# A helical minibinder against a limonene-1,2-epoxide hydrolase domain

The surface covered by the binder lay on a limonene-1,2-epoxide hydrolase catalytic domain protein from Gammaproteobacteria. It ran from a helical patch rich in acidic side chains onto neighboring strands, where polar and nonpolar residues were mixed. The binder was a 74-residue minibinder with two helices.

Target sequence: MLVTNNEETVKRFCEAWDEMDQDTILSLMSDDAVYHNLPLGPLKGREQIAGSVEGFLKMTASTEFKILTLVADGKRVVTERVDTFAFKDGTMMEELPVLGIFEFDNNGKISSWREYWDMQDWLKRGGPVL

Starting binder sequence: SAEELAAREEALRRQIRRARRLLRFYYRELRRNRGDEEKREKIEHLIRKAEDLIRRLKERLREVKARRAAAAAS

Structure prediction before any mutation:
């Protein structure tokens, strides 16, 4: 049995966002995952998460999750990032500071993904209403 | 071989990431030049070309992923 490195999974996950590859993003998450952007409400399960990811990717031309710091233990991965989005309406979100915490199930899938970021900063930078 | 398919998938993903970085650069240029109709039109053309390239790369990626899934199932 191959043991999947949780750190490697999170790096792959961020690359999938850079690729805007919804199928890979979802495949790295468990069916019962919880995706929580803290300024918003949590999304529970594949259907809610898929709908949100699809909606965001449809309005977006390019994403970049740039990892500045990554810390991992046996159960969690924490990333300090700056995220950049080019929206199709021509607005840009450049290097939004984000802290992401990832937890995993026994199959190495992301079961909890919490994203801490400043909603006021997002809006001041011209981010779309979510 | 499985190794060859894995390498092809990774190469395609790298090309897609590069093309998306280029697209991001073009969107920045579009913003910076919104008062220059001639430059804006040229940048929009480059955006469409990058989008077409990404579309083709994603189709190839989908095909390679399908081959890998079929090989793993057999």
């Amino acid at each position: 049995m191959l043991v999947t490195n949780n750190e490697e999974t999170v790096k792959r996950f961020c690359e999938a966002w850079d690729e805007m590859d919804q199928d890979t993003i979802l495949s790295l998450m468990s069916d019962d995952a919880v995706y929580h952007n803290l300024p918003l409400g949590p999304l529970k399960g594949r259907e809610q998460i898929a709908g949100s990811v699809e909606g965001f990717l449809k309005m977006t031309a390019s994403t970049e999750f740039k990892i500045l710091t990554l810390v991992a233990d046996g159960k969690r991965v924490v990333t300090e990032r700056v995220d950049t989005f080019a929206f199709k309406d021509g607005t840009m979100m450049e290097e939004l500071p984000v802290l992401g915490i990832f937890e995993f199930d026994n199959n190495g899938k992301i079961s909890s993904w919490r994203e801490y970021w400043d909603m006021q900063d997002w809006l001041k930078r011209g981010g779309p209403v979510l | 071989s499985a190794e060859e398919l894995a390498a092809r998938e990774e190469a395609l993903r790298r090309q897609i990431r590069r093309a998306r970085r280029l697209l991001r650069f073009y969107y920045r240029e579009l913003r910076r030049n919104r008062g220059d109709e001639e430059k804006r039109e040229k940048i929009e053309h480059l955006i469409r070309k990058a989008e077409d390239l990404i579309r083709r790369l994603k189709e190839r990626l989908r095909e390679v992923k399908a081959r890998r899934a079929a090989a793993a199932a057999s």

All structures and binding outcomes described here came from a model, and none was measured. Each trial made a mutation in the running best, initially the starting binder, and was judged against that design.

## The strand contacts and the second helix

In trial 1, R28A was computed to be strongly unfavorable. Binder Arg28, on the first helix, had rested against target Met92 and Glu94 and formed a salt bridge with the glutamate. With alanine there, the model could not place the binder reliably. A methyl group offers neither the reach nor the charge of arginine, and the loss of both probably mattered.

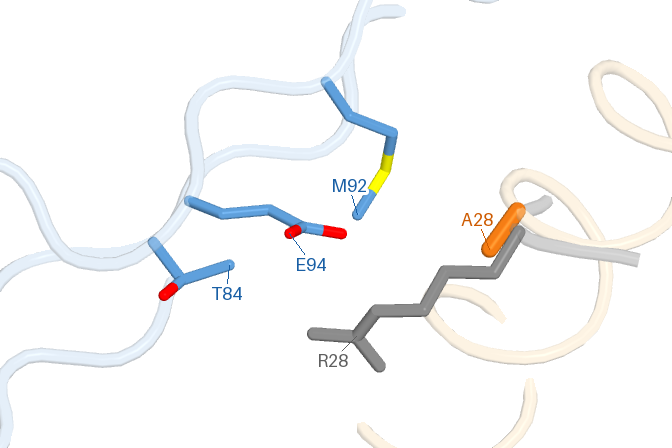
R28A beside target Thr84, Met92 and Glu94, with the old side chain in gray, the new one in orange and target residues in blue. Throughout, dashed lines are the polar contacts of just the one model drawn; the text follows the consensus of the predictions, so the two can differ.

Trial 2, L53V, was computed to be favorable and became the running best. Binder position 53 lay on the second helix, and neither leucine nor the smaller, branched valine made a persistent contact with the target. The contacts did not explain the gain.

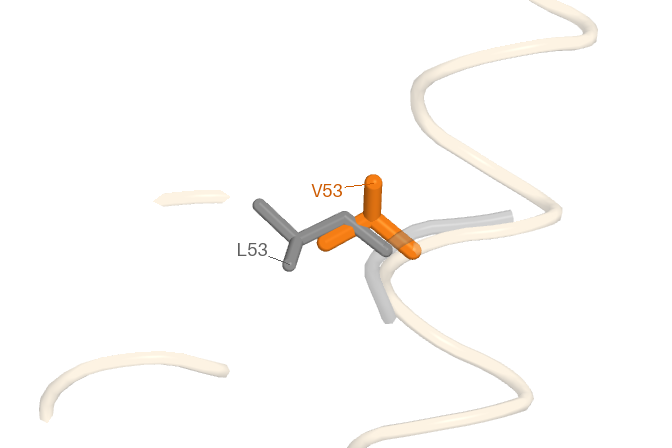
L53V, with no target residue near enough to be drawn.

The charge reversal R28E, in trial 3, was computed to be highly unfavorable. Binder Arg28 had lain against target Met92 and paired with target Glu94, whereas the variant had no dependable binding arrangement. Glutamate would put a negative charge near another, so repulsion plausibly took the place of attraction. Arginine was kept.

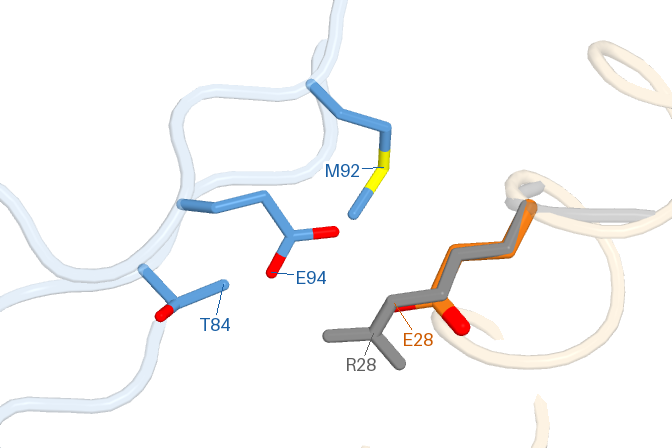
R28E laid onto the earlier design's pose, near target Thr84, Met92 and Glu94.

Trial 4 introduced K58E, which was computed to be strongly unfavorable. Binder Lys58, on the second helix, had only grazed target Met20, yet the variant could not be positioned with confidence. So light a contact hardly accounted for the result. One possible cause was the new negative charge near the target's acidic patch, which included Glu19.

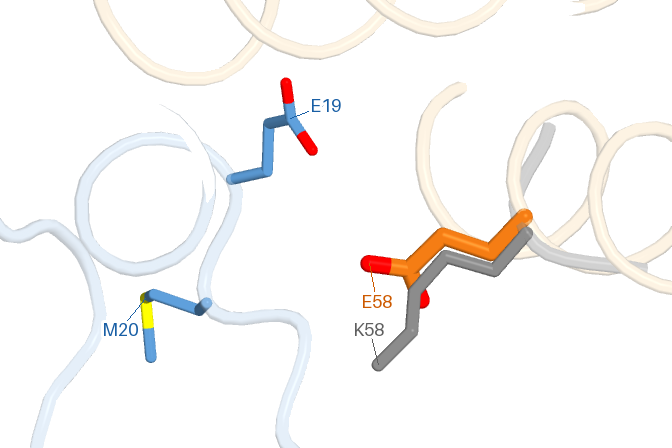
K58E superimposed on the earlier design's pose, with target Glu19 and Met20.

Y27W, in trial 5, was computed to be unfavorable by a wide margin. Binder Tyr27, on the first helix, had nestled against target Ala61, Ala86 and Lys88, and with tryptophan the placement of the binder became uncertain. Small alanines and the hydrocarbon stem of a lysine can make a good seat for an aromatic ring. This seat may have suited the shape of tyrosine too closely to accept the larger indole.

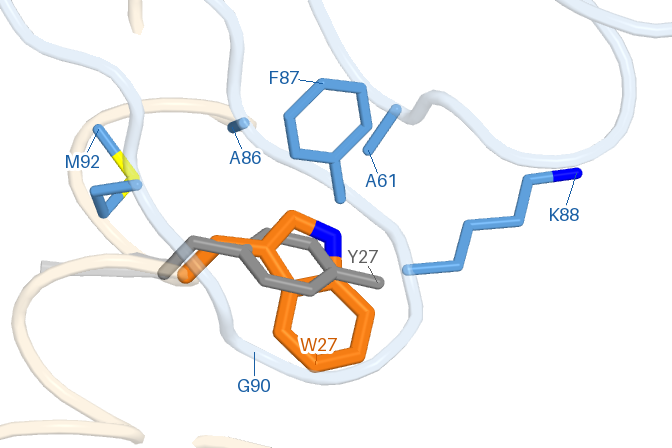
Y27W laid onto the earlier design's pose, among target residues including Ala61, Ala86 and Lys88.

## The acidic patch and the Met92 edge

For trial 6 the mutation was I16E, and it was computed to be very unfavorable. Binder Ile16, on the first helix, had leaned on target Glu19. The variant yielded no trustworthy complex. Isoleucine can cover the carbon portion of a glutamate without any charge penalty, while a second carboxylate was probably repelled.

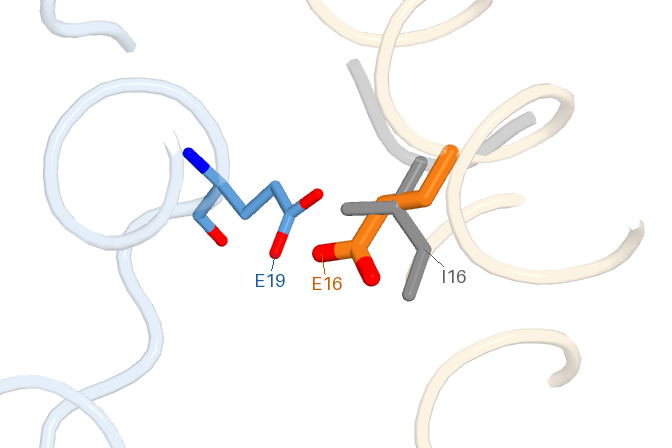
I16E next to target Glu19.

In trial 7, R13K was computed to be strongly unfavorable. Binder Arg13, on the first helix, had formed salt bridges with target Glu19 and Asp21 and a hydrogen bond with target Thr24, despite the like charge of target Arg12 nearby. Lysine left the binder without a well-defined placement. Because the charge was preserved, the result suggested a need for arginine's flat guanidinium group, which reaches farther and can donate hydrogen bonds across a broader front.

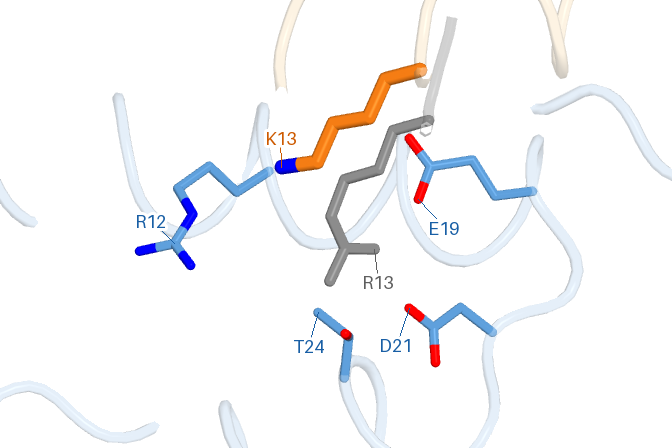
R13K with target Arg12, Glu19, Asp21 and Thr24.

Trial 8 made R31Y, a change computed to be favorable, and it joined L53V in the running best. Binder position 31 lay toward the end of the first helix, where both arginine and tyrosine touched target Met92. The partner was unchanged, so the gain may have come from a better match to it. Aromatic rings associate well with the sulfur-containing, largely nonpolar side chain of methionine.

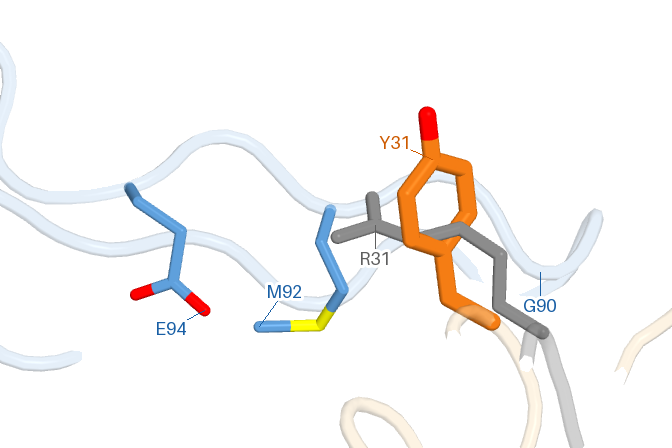
R31Y near target Gly90, Met92 and Glu94.

R13K came up again in trial 9, now alongside Tyr31, and was once more computed to be highly unfavorable. In the running best, binder Arg13 still bridged target Glu19 and Asp21 and hydrogen-bonded to target Thr24. The lysine variant again had no reliable docking arrangement. The improvement at the other end of the interface apparently could not make up for the loss of this arginine.

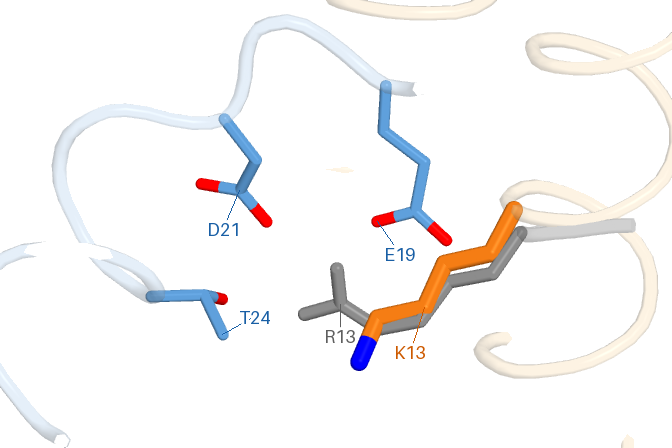
R13K beside target Glu19, Asp21 and Thr24.

## The center of the interface

In trial 10, R20F was computed to be strongly favorable, and it was carried forward with L53V+R31Y. Binder Arg20, midway along the contact face of the first helix, had hydrogen-bonded to the backbone of target Glu19 and Ala61 and lain against target Met20. It also had a backbone hydrogen bond with target Ser62. Phenylalanine gave up those bonds and settled against target Glu19, Met20 and Ser62.

Other contacts shifted as well. Binder Lys58 gained hydrogen bonds to the backbone of target Glu19 and Met20, while binder Arg13 lost its bond to target Thr24 and binder Arg24 lost touch with target Thr84. A plausible reading was that the junction of the target's helices and strands suited a rigid nonpolar ring, which costs less to shield from water than a charge does. The new Lys58 bonds may have contributed too.

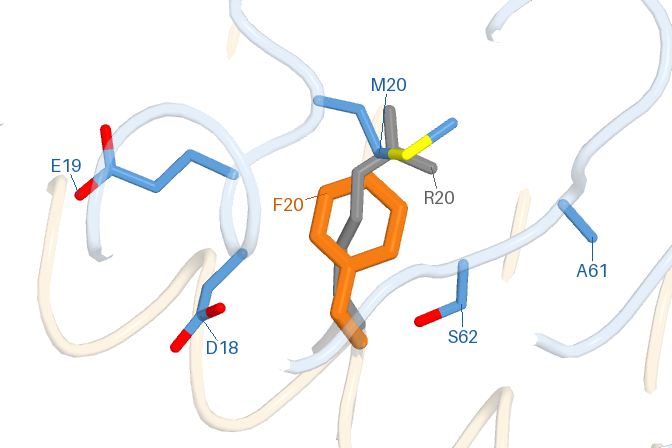
R20F among target Asp18, Glu19, Met20, Ala61 and Ser62.

## The second helix behind the interface

H45D, in trial 11, was computed to be neutral, and the running best stood. Neither histidine nor aspartate at binder position 45 engaged the target consistently. The added negative charge was presumably too far from the acidic patch to matter.

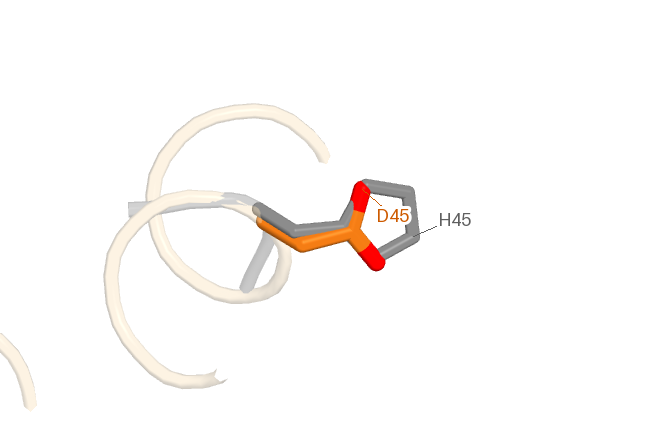
H45D, with no target residue within drawing range.

Trial 12 brought A71E, computed to make little difference and not retained. Binder position 71 sat near the end of the chain and had no lasting target contact with either side chain. Alanine and glutamate are both comfortable in helices, which may be why the exchange was tolerated.

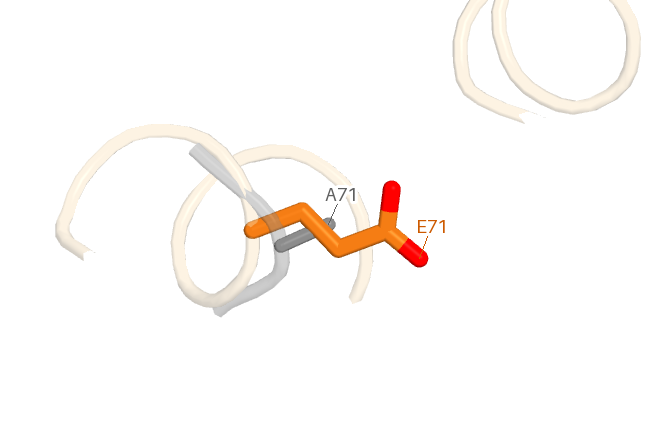
A71E, too far from the target for any of its residues to appear.

In trial 13, D52N was computed to be neither favorable nor unfavorable, so aspartate stayed. The mutation removed a negative charge from binder position 52 while keeping roughly the same shape. Neither residue had a regular partner on the target, and making the binder more positive at this site brought no evident benefit.

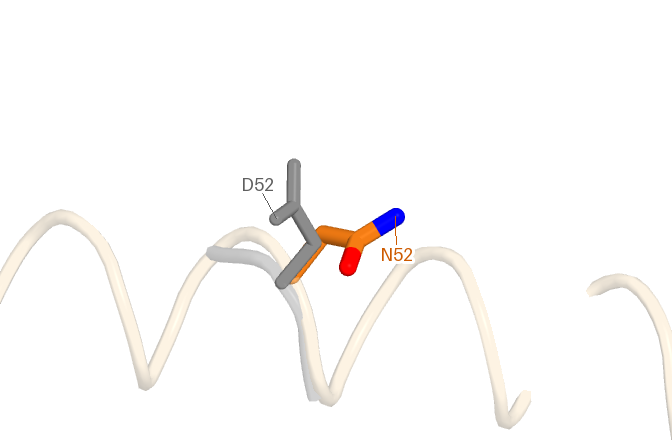
D52N, with no target residue close enough to show.

The mutation in trial 14, A50I, was computed to be essentially neutral and was left behind. Binder position 50 made no sustained target contact as alanine or as the bulkier isoleucine. Elsewhere, binder Arg13 regained its hydrogen bond to target Thr24. That bond had vanished during a large gain and now returned without one, which suggested that it contributed little.

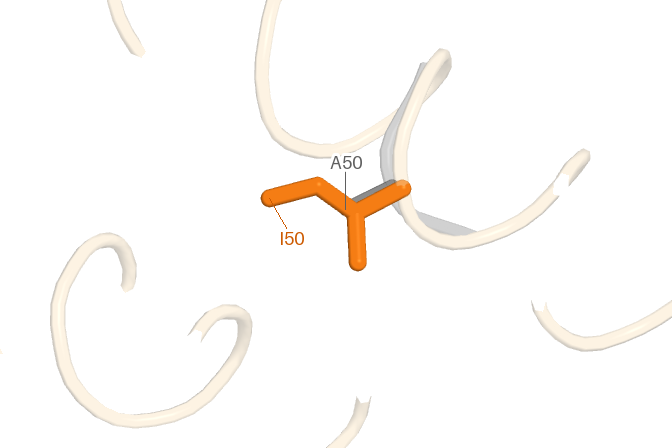
A50I, with no target residue in the immediate surroundings.

## Both ends of the first helix's contact face

In trial 15, Y31F was computed to be neutral, and tyrosine remained in the running best. Either ring at binder position 31 lay against target Thr91 and Met92. Since phenylalanine lacks only the hydroxyl, the comparison pointed to the ring as the useful part of tyrosine here.

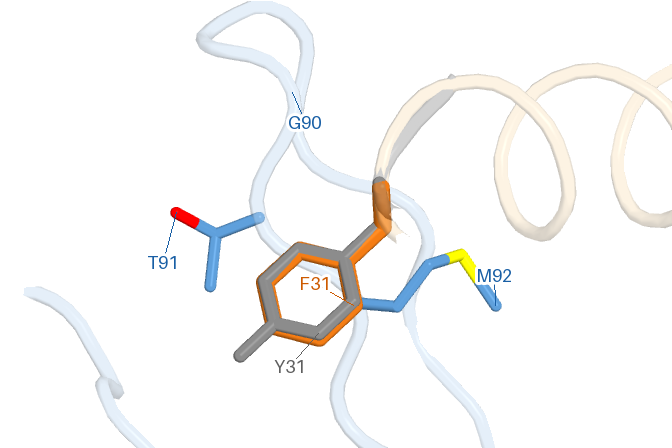
Y31F beside target Gly90, Thr91 and Met92.

Y31E followed in trial 16 and was computed to be strongly unfavorable. The contacts of binder Tyr31 with target Thr91 and Met92 disappeared, glutamate found no stable partner, and the binder adopted a different pose. Taken together, the variants at this position implied a preference for an aromatic surface. Arginine's long side chain may have been a partial substitute, which the shorter, acidic glutamate could not be.

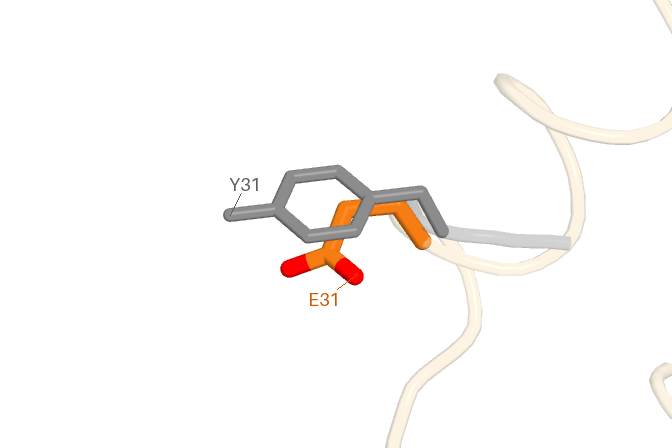
Y31E with the old binder laid onto the new pose and no target residue near enough to be drawn.

Trial 17, R17W, was computed to be unfavorable. Binder Arg17 had stretched across target Glu15, Asp18 and Glu19, forming salt bridges with the glutamates while sitting close to target Arg12. Tryptophan removed that proximity of like charges, still touched Glu15 and Glu19 and hydrogen-bonded to Glu19, but it could not form ion pairs.

Binder Arg13 also lost its salt bridge to target Asp21, which paired with binder Lys65 instead, and binder Tyr27 gained contact with target Gly90. These additions apparently fell short of replacing the arginines' pairing with the acidic patch, and Arg17 was kept.

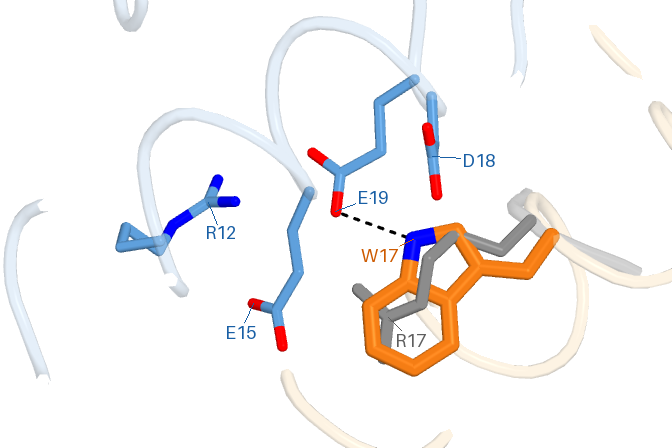
R17W with target Arg12, Glu15, Asp18 and Glu19.

In trial 18, Y27R was computed to be very unfavorable. Binder Tyr27 had still been seated on target Ala61, Ala86 and Lys88, and the model found no convincing complex for the variant. Arginine would bring a flexible, positive side chain next to that lysine. With tryptophan also disfavored, the site seemed to call for an uncharged ring of about tyrosine's size.

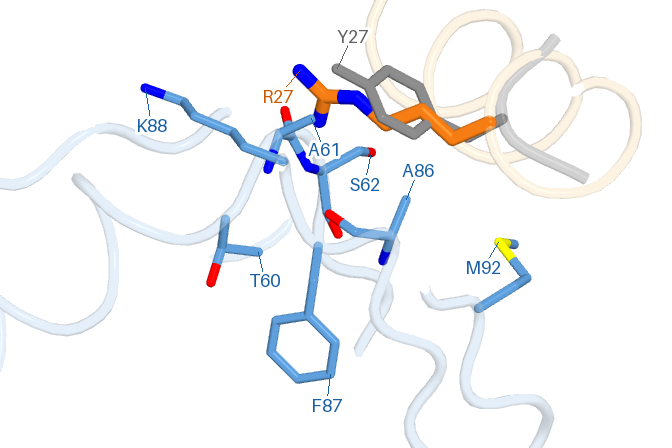
Y27R overlaid on the earlier design's pose, with target residues including Ala61, Ala86 and Lys88.

R28F, in trial 19, was computed to be unfavorable and was not adopted. Phenylalanine at binder position 28 preserved the packing against target Met92 and Glu94 but lost the salt bridge to Glu94. The setback was smaller than those from alanine and glutamate, although those were made in earlier designs. Bulk probably supplied part of arginine's contribution, and positive charge the remainder.

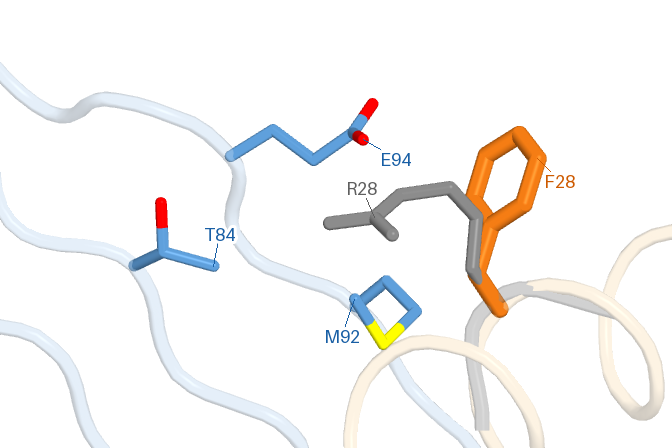
R28F near target Thr84, Met92 and Glu94.

## The interface as a whole

The overall best design carried R20F+R31Y+L53V. It was computed to be far more favorable than the starting binder, and its interface was predicted with confidence.

Final binder sequence: SAEELAAREEALRRQIRRAFRLLRFYYRELYRNRGDEEKREKIEHLIRKAEDVIRRLKERLREVKARRAAAAAS

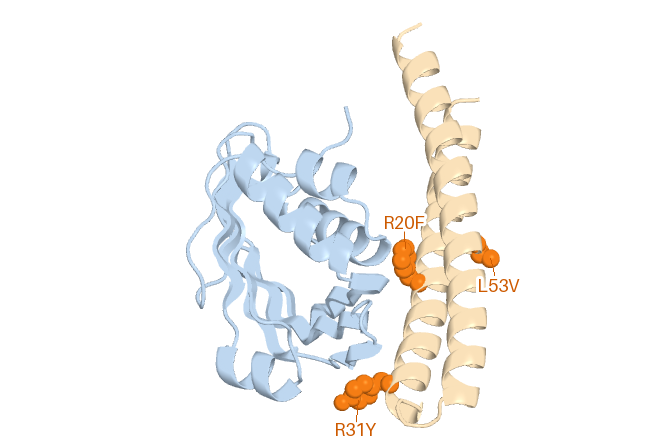
The whole final complex, with the target in pale blue, the binder in pale orange and the side chains that differ from the start as orange spheres.

The predictions favored a first helix that matched arginines to the target's carboxylates and aromatic rings to its less polar surfaces. Binder Arg13 and Arg17 met the acidic patch at target Glu15, Glu19 and Asp21, while binder Arg28 paired with target Glu94. For the rings, the preferred arrangement was binder Phe20 against target Met20, binder Tyr27 over target Ala61, Ala86 and Lys88, and tyrosine or phenylalanine at binder position 31 against target Thr91 and Met92.

Binder Ile16 added nonpolar contact with target Glu19, and binder Lys58 reached the target backbone from the second helix. Binder Val53 was preferred to leucine for no visible reason. Binder Leu23 touched target Ala61, and binder Arg24 bonded to target Ser62, Thr63 and Glu64, but neither position was varied.

Above all, the predictions argued against glutamate at binder positions 16, 28, 31 and 58, although new acidic residues were tolerated at positions 45 and 71, away from the target. They also disfavored trading the salt-bridging arginines at 17 and 28 for uncharged side chains, putting arginine at 27, and the seemingly conservative swaps of lysine for Arg13 and tryptophan for Tyr27.